# Reading a minibinder interface on peptide deformylase

The surface of peptide deformylase covered by this binder ran across the edge of a sheet, spreading onto neighbouring loops and the start of a helix. It mixed exposed hydrophobic side chains with charged groups and stretches of open backbone. The binder was a helical miniprotein of 79 residues.

Target sequence: MTIRAVLRMGDARLWKTAEPVSHYLSDQGRGDALRSLLQDMRDTMQATGGVGIAAPQIGVGLRVVIFGVPQADPQTGQTQADTAQAEPKSANPRYPDADAVPETVLINPVITPLNDKMEDGWEGCLSLPGLRGLVPRFLYIRYQGYDEYGALIDRTVSGFHARVVQHECDHLDGILYPMRIRDMTQFGYAAELFPDKNFPDE

Starting binder sequence: SRNLSTEELREAFNAMDDDELEKLDAFIEEMKENGYYKLTEEELEEKALEALGLSPDDPYADAVVDLARNTQADLKAMQ

This is the structural model for those sequences.
């Protein structure tokens, strides 16, 4: 287990365009660097409680992201009497109302917005600890890329899943979420923006 | 099932009006809240098209079904 230091906004490496991955875990003898990187990214993401991480955030300029939001445990014995009432969506205490997103390693991604419809949503980032900002993202996207073994990933998604992918992939192009905020009065410390909420320390 | 090109998906999503997109969003939320990951592919397709008032022959029926299938696969993967 290696927990890497997460680079914070202001580090010049966070503004660079990342390079494509050339060798996957299935590539005989040439995948060891990727294996080490993925382990470091997973360990860092899990230790910080993030919903995603990009390789540039731990100082590696490669086009690799990992994201995932585990589903909260359903209550035993839930009945149909409360069909309009949803269980908590997320087990991540930083994003308790977020949709579940399957854990994914996504390499060399391409994102295509499917129309121009955008939705505002509050985002945080491991590289901007303690802050939140209201960020517009495309609501409907297709994203394509490869898993760690070089197998094709090809998904059409909407909503929070689409938001997470766009957020993480922006890191590969040197883009941090404040660069996309339309109204800078909707950016600041989470404790000040949401004084009635109790988020975990960042 | 038919794989759509990116251009076909963009054409479909650009052709939907706001009311149709609202119905699609509501259906996706319904899927998450009501365990639609348990439906067969045929049952899911029928429910998705019914939610938007589409027939299988409508020009963006395949795109709606594609999003629903991707959502269902995500929900199944989390089980």
């Amino acid at each position: 287990m290696t927990i890497r230091a997460v680079l914070r906004m202001g580090d010049a490496r966070l503004w660079k365009t990342a390079e494509p991955v050339s060798h996957y875990l299935s590539d005989q003898g040439r995948g060891d660097a990727l294996r080490s990187l993925l382990q470091d990214m997973r360990d860092t993401m899990q230790a910080t409680g993030g919903v995603g991480i990009a390789a540039p955030q731990i100082g590696v300029g490669l086009r690799v992201v990992i994201f995932g939001v585990p589903q909260a445990d359903p209550q035993t014995g839930q009945t149909q009497a409360d069909t309009a009432q949803a269980e908590p969506k997320s087990a991540n205490p930083r994003y308790p109302d977020a949709d579940a997103v399957p854990e994914t390693v996504l390499i060399n991604p391409v994102i295509t917005p499917l129309n121009d419809k955008m939705e505002d949503g509050w985002e945080g980032c491991l590289s901007l600890p303690g802050l939140r900002g209201l960020v517009p993202r495309f609501l409907y996207i297709r994203y394509q890329g490869y898993d760690e073994y070089g197998a094709l990933i090809d998904r059409t998604v909407s909503g929070f899943h689409a938001r997470v992918v766009q957020h993480e992939c922006d890191h590969l192009d040197g883009i941090l979420y404040p660069m996309r905020i339309r109204d800078m009065t909707q950016f600041g410390y989470a404790a000040e923006l949401f004084p009635d909420k109790n988020f975990p320390d960042e | 099932s038919r794989n759509l090109s990116t251009e076909e998906l963009r054409e479909a999503f650009n052709a939907m009006d706001d009311d149709e997109l609202e119905k699609l969003d509501a259906f996706i939320e319904e899927m998450k809240e009501n365990g639609y990951y348990k439906l067969t592919e045929e049952e899911l397709e029928e429910k998705a098209l019914e939610a938007l008032g589409l027939s299988p022959d409508d020009p963006y029926a395949d795109a709606v079904v594609d999003l629903a299938r991707n959502t269902q696969a995500d929900l199944k993967a989390m089980q």

The structures and outcomes described here came from computation, so they are plausible predictions that no experiment has checked.

At the start, binder helix 1 lay along the target's Thr112 to Asn115 and Arg142. Helix 2 reached the target's Tyr140 and Asp99, while helix 4 followed the stretch from Arg155 to Ser158 and ended near Pro102. Each variant was built on the best design so far, the current lead, and compared with it.

## The strand around Thr156

The first variant, N70S, ranked higher than the starting design and became the current lead. In helix 4, the binder's Asn70 had rested against the target's Arg155 and Thr156 and hydrogen-bonded to the Thr156 backbone. Serine kept that bond and the packing on Thr156 but no longer leaned on Arg155. A shorter polar side chain probably made the same connection with less crowding.

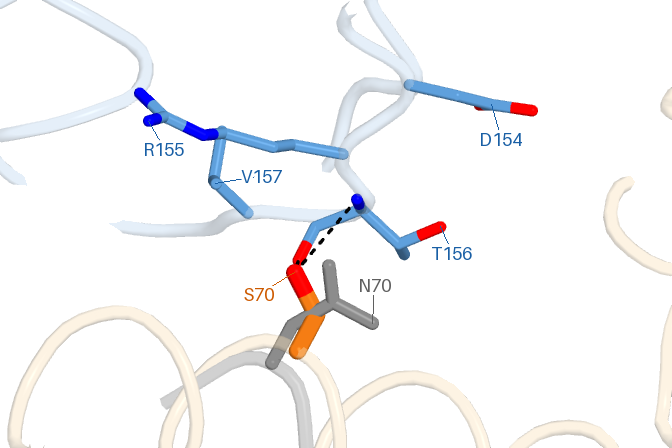
N70S beside target residues Asp154 to Val157, with the old side chain in gray, the new one in orange and the target's residues in blue. Only one of the repeated predictions is pictured each time, with dashes for its possible hydrogen bonds; the discussion ignores those that don't recur across predictions.

## Helices 1 and 2 against Leu114 and Tyr140

With L9W, the design ranked far lower. The binder's Leu9, in helix 1, had nestled against the target's Leu114 and the side chain of Arg142. With tryptophan there, the model could not place the binder reliably, so there were no new contacts to read. The large, rigid indole may have needed more room than the site offered.

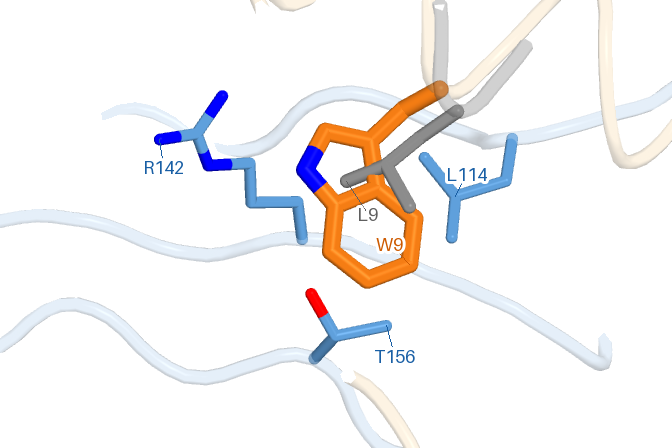
L9W with the target's Leu114, Arg142 and Thr156.

F13L, one turn along the helix, also ranked far lower. The binder's Phe13 had spanned the target's Leu114, Asn115 and Tyr140. Leucine still touched Leu114 and Tyr140 and kept the backbone hydrogen bond to Asn115, but stopped packing against that residue. The binder's Asn14 gained hydrogen bonds nearby, while Leu9, Leu67 and Asp74 each lost some packing. The broad aromatic ring seemed to seat the binder in a way that leucine could not.

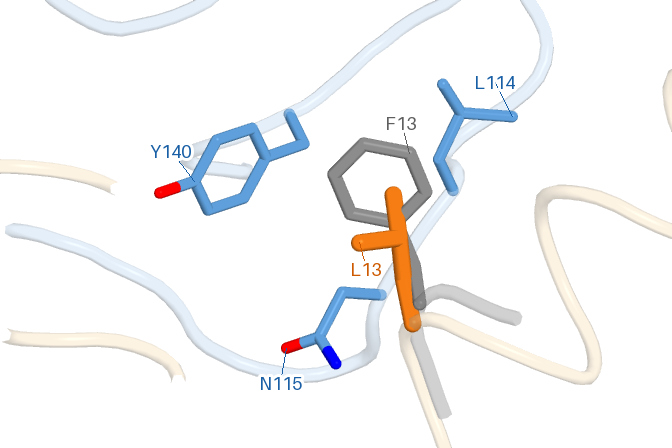
F13L with the target's Leu114, Asn115 and Tyr140.

Next came L21V in helix 2, and it ranked far below the lead. The binder's Leu21 had lain against the target's Tyr140. Valine held that contact and added the target's Lys117, although the binder's Ser70 lost its packing on Thr156 and Asp74 lost a salt bridge to Arg155. These shifts did not fully explain so large a drop. Valine is shorter and less comfortable in a helix than leucine, and either property may have mattered.

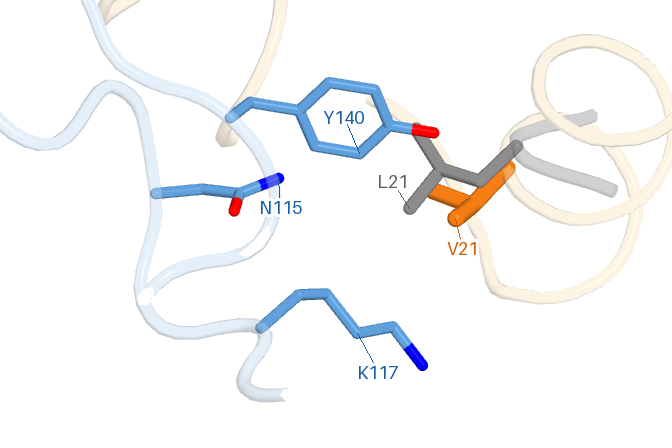
L21V with the target's Asn115, Lys117 and Tyr140.

L9Y ranked lower, though the fall was smaller than with tryptophan. Like leucine, the tyrosine packed against the target's Leu114 and Arg142, and it also reached Thr156 and hydrogen-bonded to it. The added contacts gave no hint of the result. Taken together, the two aromatic substitutions suggested a site sized for a more compact side chain.

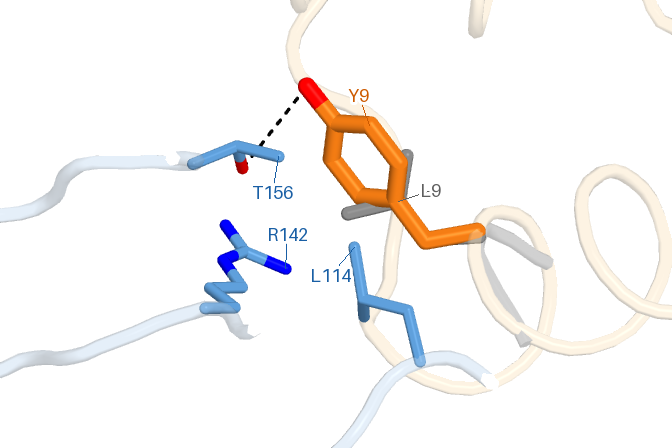
L9Y with the target's Leu114, Arg142 and Thr156.

At the neighbouring position, R10Y ranked lower too. The binder's Arg10 had lain across the target's Leu114 and donated a hydrogen bond to the backbone of Pro113. Tyrosine packed on Leu114 and Asn115 but missed that bond, and the distant salt bridge between binder Asp74 and target Arg155 also disappeared. Arginine's flexible stem and polar tip probably suited a spot where a hydrophobic side chain lay beside an exposed carbonyl.

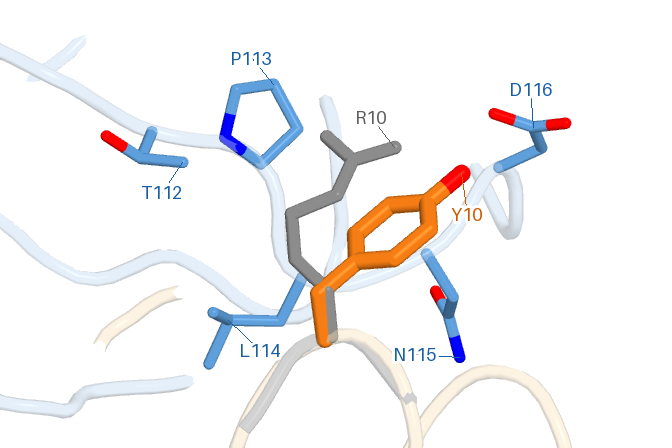
R10Y along the target segment from Thr112 to Asp116.

The variant carrying L21N ranked far lower. Asparagine hydrogen-bonded to the target's Asn115, touched Lys117 and made a backbone hydrogen bond with Tyr140, but it gave up leucine's packing on that tyrosine. The binder's Leu24 came into contact with Tyr140 instead. Polar bonds were apparently a poor substitute for a well-fitted hydrophobic side chain, perhaps because water could supply such bonds just as easily.

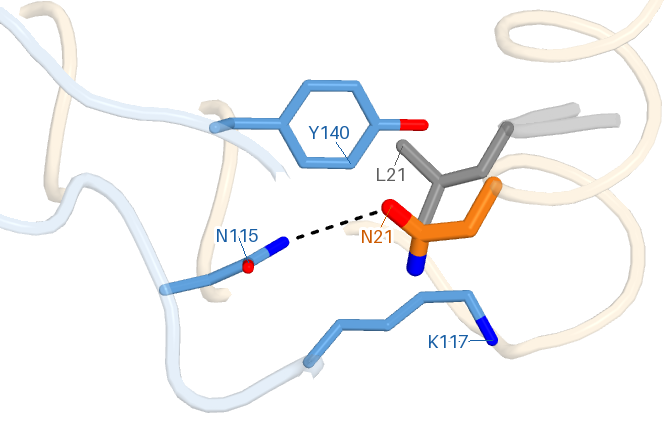
L21N with the target's Asn115, Lys117 and Tyr140.

Combining L9W with A77D produced a design that ranked far lower. The binder's Ala77, in helix 4, had only grazed the target's Pro102, whereas Leu9 had been settled against Leu114 and Arg142. No dependable arrangement of the complex emerged. Since L9W had done the same alone, this showed only that the aspartate did not rescue it.

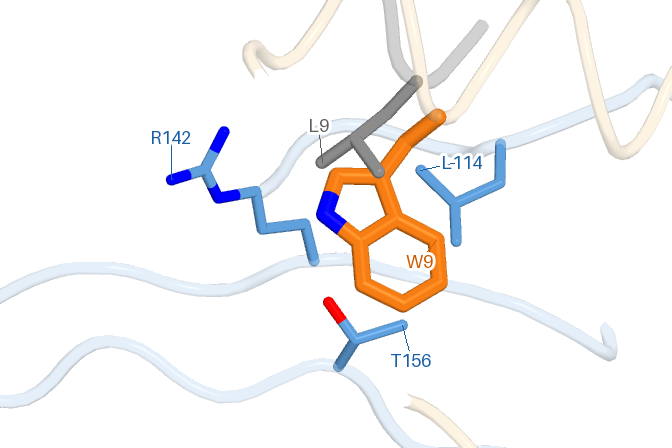
The L9W change of this pair, with the target's Leu114, Arg142 and Thr156.

L9W together with R10Y likewise ranked far lower. The pair replaced both binder residues that flanked the target's Leu114 at this end of helix 1, including the one that bonded to the Pro113 backbone. The binder's position was again uncertain. Each change had hurt separately, and the tryptophan was enough to account for the result.

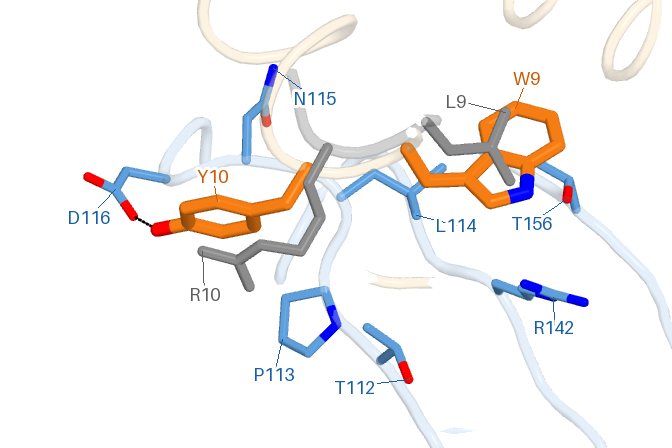
L9W and R10Y with the target's Thr112 to Asp116, Arg142 and Thr156.

## The loops and the rim of helix 4

M78L ranked higher and joined N70S in the current lead. Near the end of helix 4, the binder's Met78 had covered the target's Ala100, Val101 and Pro102, and leucine covered the same hydrophobic patch. Elsewhere, the binder's Lys32 and Glu33 came against the target's Pro88 and Glu87, while the Asp74 salt bridge to Arg155 was lost. The contacts offered no clear cause, but leucine has fewer rotatable bonds than methionine and may have settled onto the patch more readily.

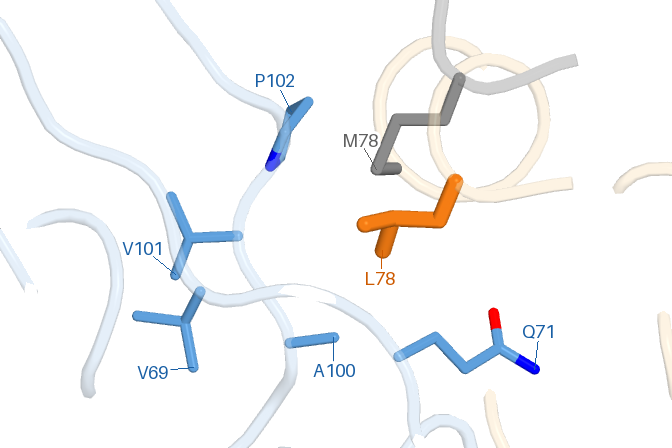
M78L with the target's Val69, Gln71, Ala100, Val101 and Pro102.

E33R left the ranking about the same and was not kept. The binder's Glu33, in helix 2, had sat close to the target's Glu87, putting like charges together. Arginine removed that pairing and still touched Glu87, but formed no salt bridge. Charge probably counted for little beside this loop, where water could screen it.

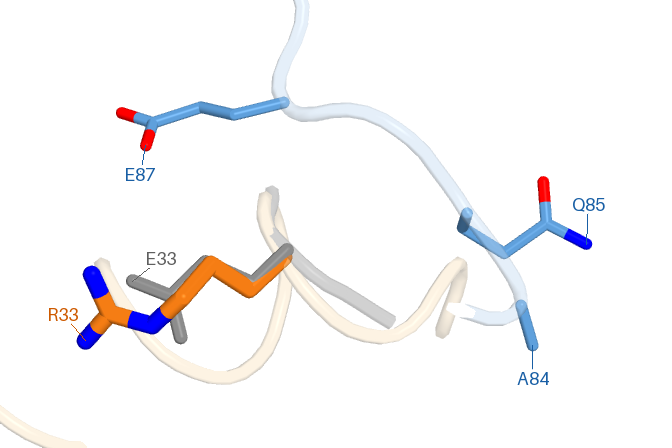
E33R with the target's Ala84, Gln85 and Glu87.

Back in helix 4, S70A ranked lower. The binder's Ser70 had packed on the target's Thr156 and bonded to its backbone, whereas alanine lost the bond and hardly reached the residue. Helix 2 also shed its contacts with the target's Glu87 and Pro88, while binder Glu29 gained a salt bridge to target Lys89. Smallness alone evidently did not explain serine's advantage, and its hydroxyl probably mattered too.

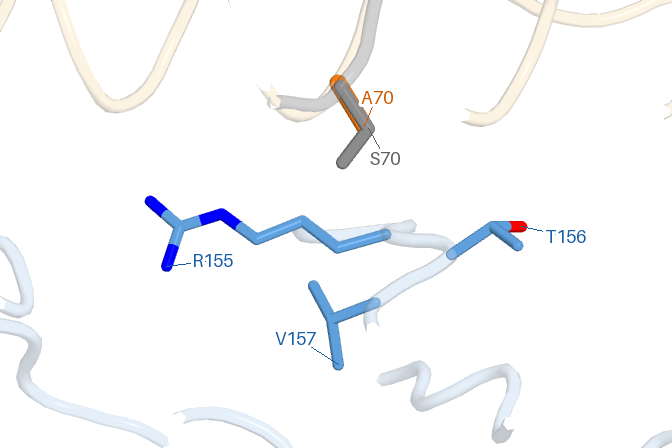
S70A with the target's Arg155, Thr156 and Val157.

Changing the last residue, Q79I, gave a variant that ranked lower. In the lead, the binder's Gln79 only brushed the target's Gln71, and isoleucine found no lasting contact at all. So faint an interaction explained little, although a hydrophobic side chain left facing water may have been a liability.

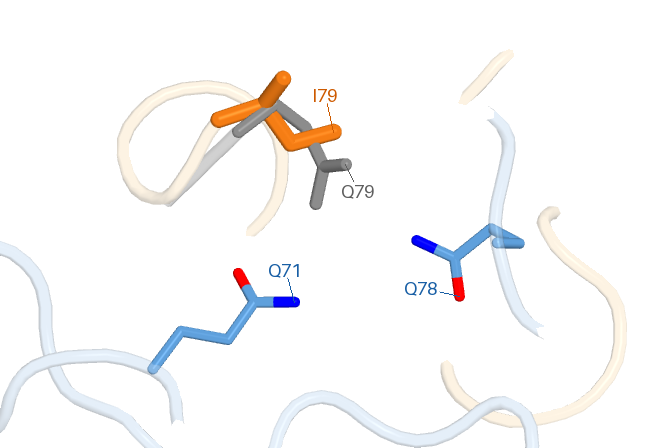
Q79I with the target's Gln71 and Gln78.

## Tyr140 and the neighbouring strands

L21R ranked far lower. In the current lead, the binder's Leu21 packed against the target's Lys117 and Tyr140. Arginine merely skimmed those residues and Asn115, and binder Leu75 lost its contact with target Pro88. A positive charge near Lys117 may have added to the cost. With valine, asparagine and arginine all faring badly, the common thread appeared to be the loss of leucine's particular hydrophobic shape.

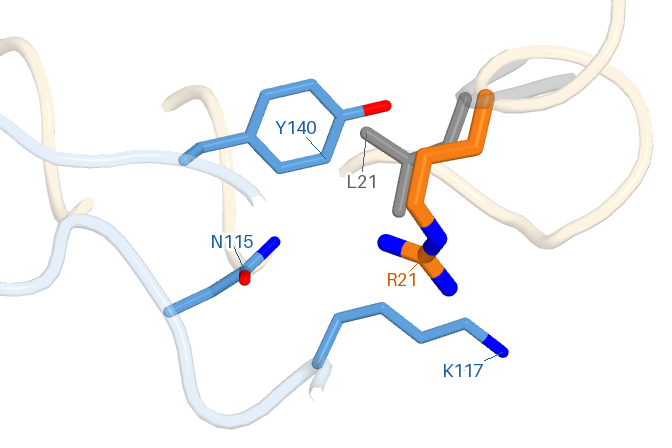
L21R with the target's Asn115, Lys117 and Tyr140.

The pairing of L67R and D74G in helix 4 ranked far lower as well. The binder's Leu67 had packed on the target's Tyr140, Thr156 and Val157, while Asp74 had touched Pro102 and hydrogen-bonded to His161. The variant yielded no trustworthy placement. Arginine brought charge to a largely nonpolar site, and glycine removed a side chain and could have loosened the helix. Neither change was tested alone, so their effects could not be separated.

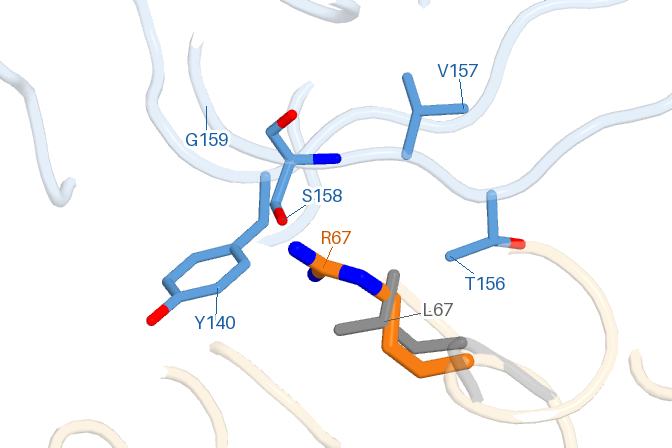
L67R, overlaid on the lead's pose, with the target's Tyr140 and Thr156 to Gly159.

E33R combined with L67M ranked higher, and both changes entered the current lead. The binder's Met67 kept leucine's contacts with the target's Tyr140, Thr156 and Val157 and extended to Ser158. Arg33, replacing the glutamate beside target Glu87, only lightly touched that residue and Gln85. Elsewhere, binder Arg2 engaged target Asp154 and Thr156, binder Asp25 packed on Tyr140, and Asp74 lost its bond to His161. Because E33R alone had made no clear difference, methionine was the likelier source of the gain, perhaps by bending to follow the strand. It was never tested without the arginine, however.

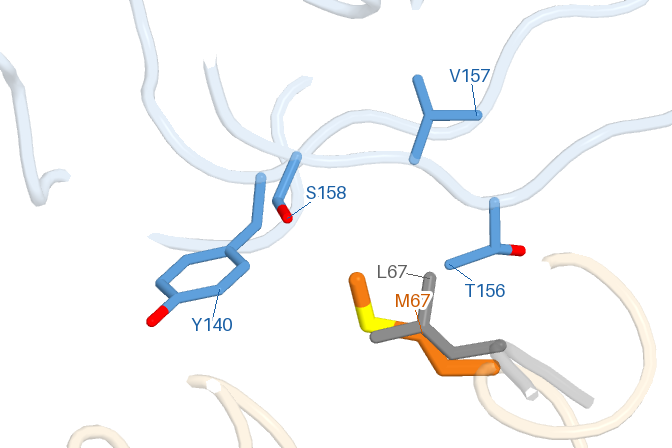
The L67M change of this pair, with the target's Tyr140, Thr156, Val157 and Ser158.

T6S ranked about level with the lead, which kept its threonine. At this helix 1 position, both binder residues packed on the target's Thr112 and hydrogen-bonded to Arg142. The shared hydroxyl seemed to do the work, with threonine's extra methyl adding little.

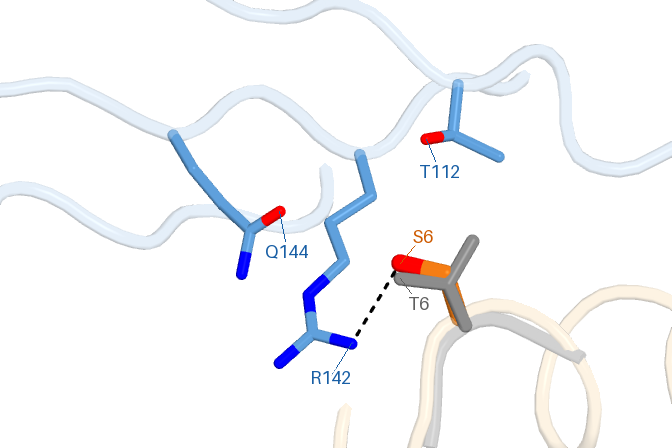
T6S with the target's Thr112, Arg142 and Gln144.

## The interface as a whole

The best design carried E33R, L67M, N70S and M78L. It ranked far higher than the start, and its interface was predicted with confidence.

Final binder sequence: SRNLSTEELREAFNAMDDDELEKLDAFIEEMKRNGYYKLTEEELEEKALEALGLSPDDPYADAVVDMARSTQADLKALQ

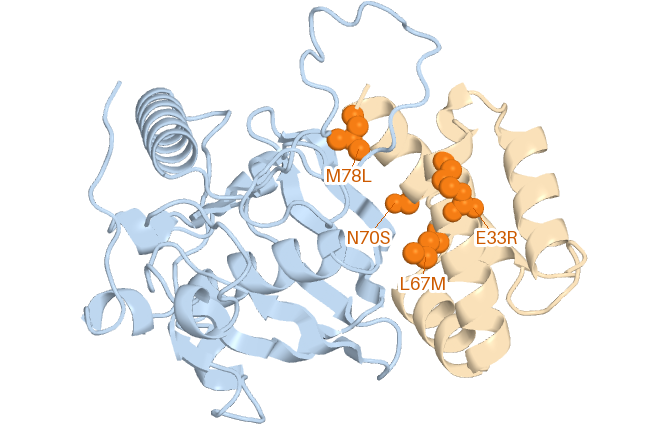
The final complex, with the target in pale blue, the binder in pale orange and the side chains that differ from the start as orange spheres.

The predictions favored a closely fitted hydrophobic core around the target's Leu114, Tyr140 and Arg142. On the binder, that meant an aromatic ring at position 13, leucines at 9 and 21, and a flexible nonpolar side chain, probably methionine, at 67. Leucine was preferred at 78, over the target's patch from Ala100 to Pro102.

Around that core, they favored polar groups that could reach the target's backbone: arginine at binder position 10 for Pro113, and serine at 70 for Thr156. Position 6 accepted either small hydroxyl side chain, and position 33 tolerated either charge.

They disfavored aromatics at 9 or 10, leucine in place of the ring at 13, shorter or polar residues at 21, alanine at 70, isoleucine at 79, and arginine at 67 paired with glycine at 74. In these models, added contacts rarely made up for a side chain that fitted its site less well.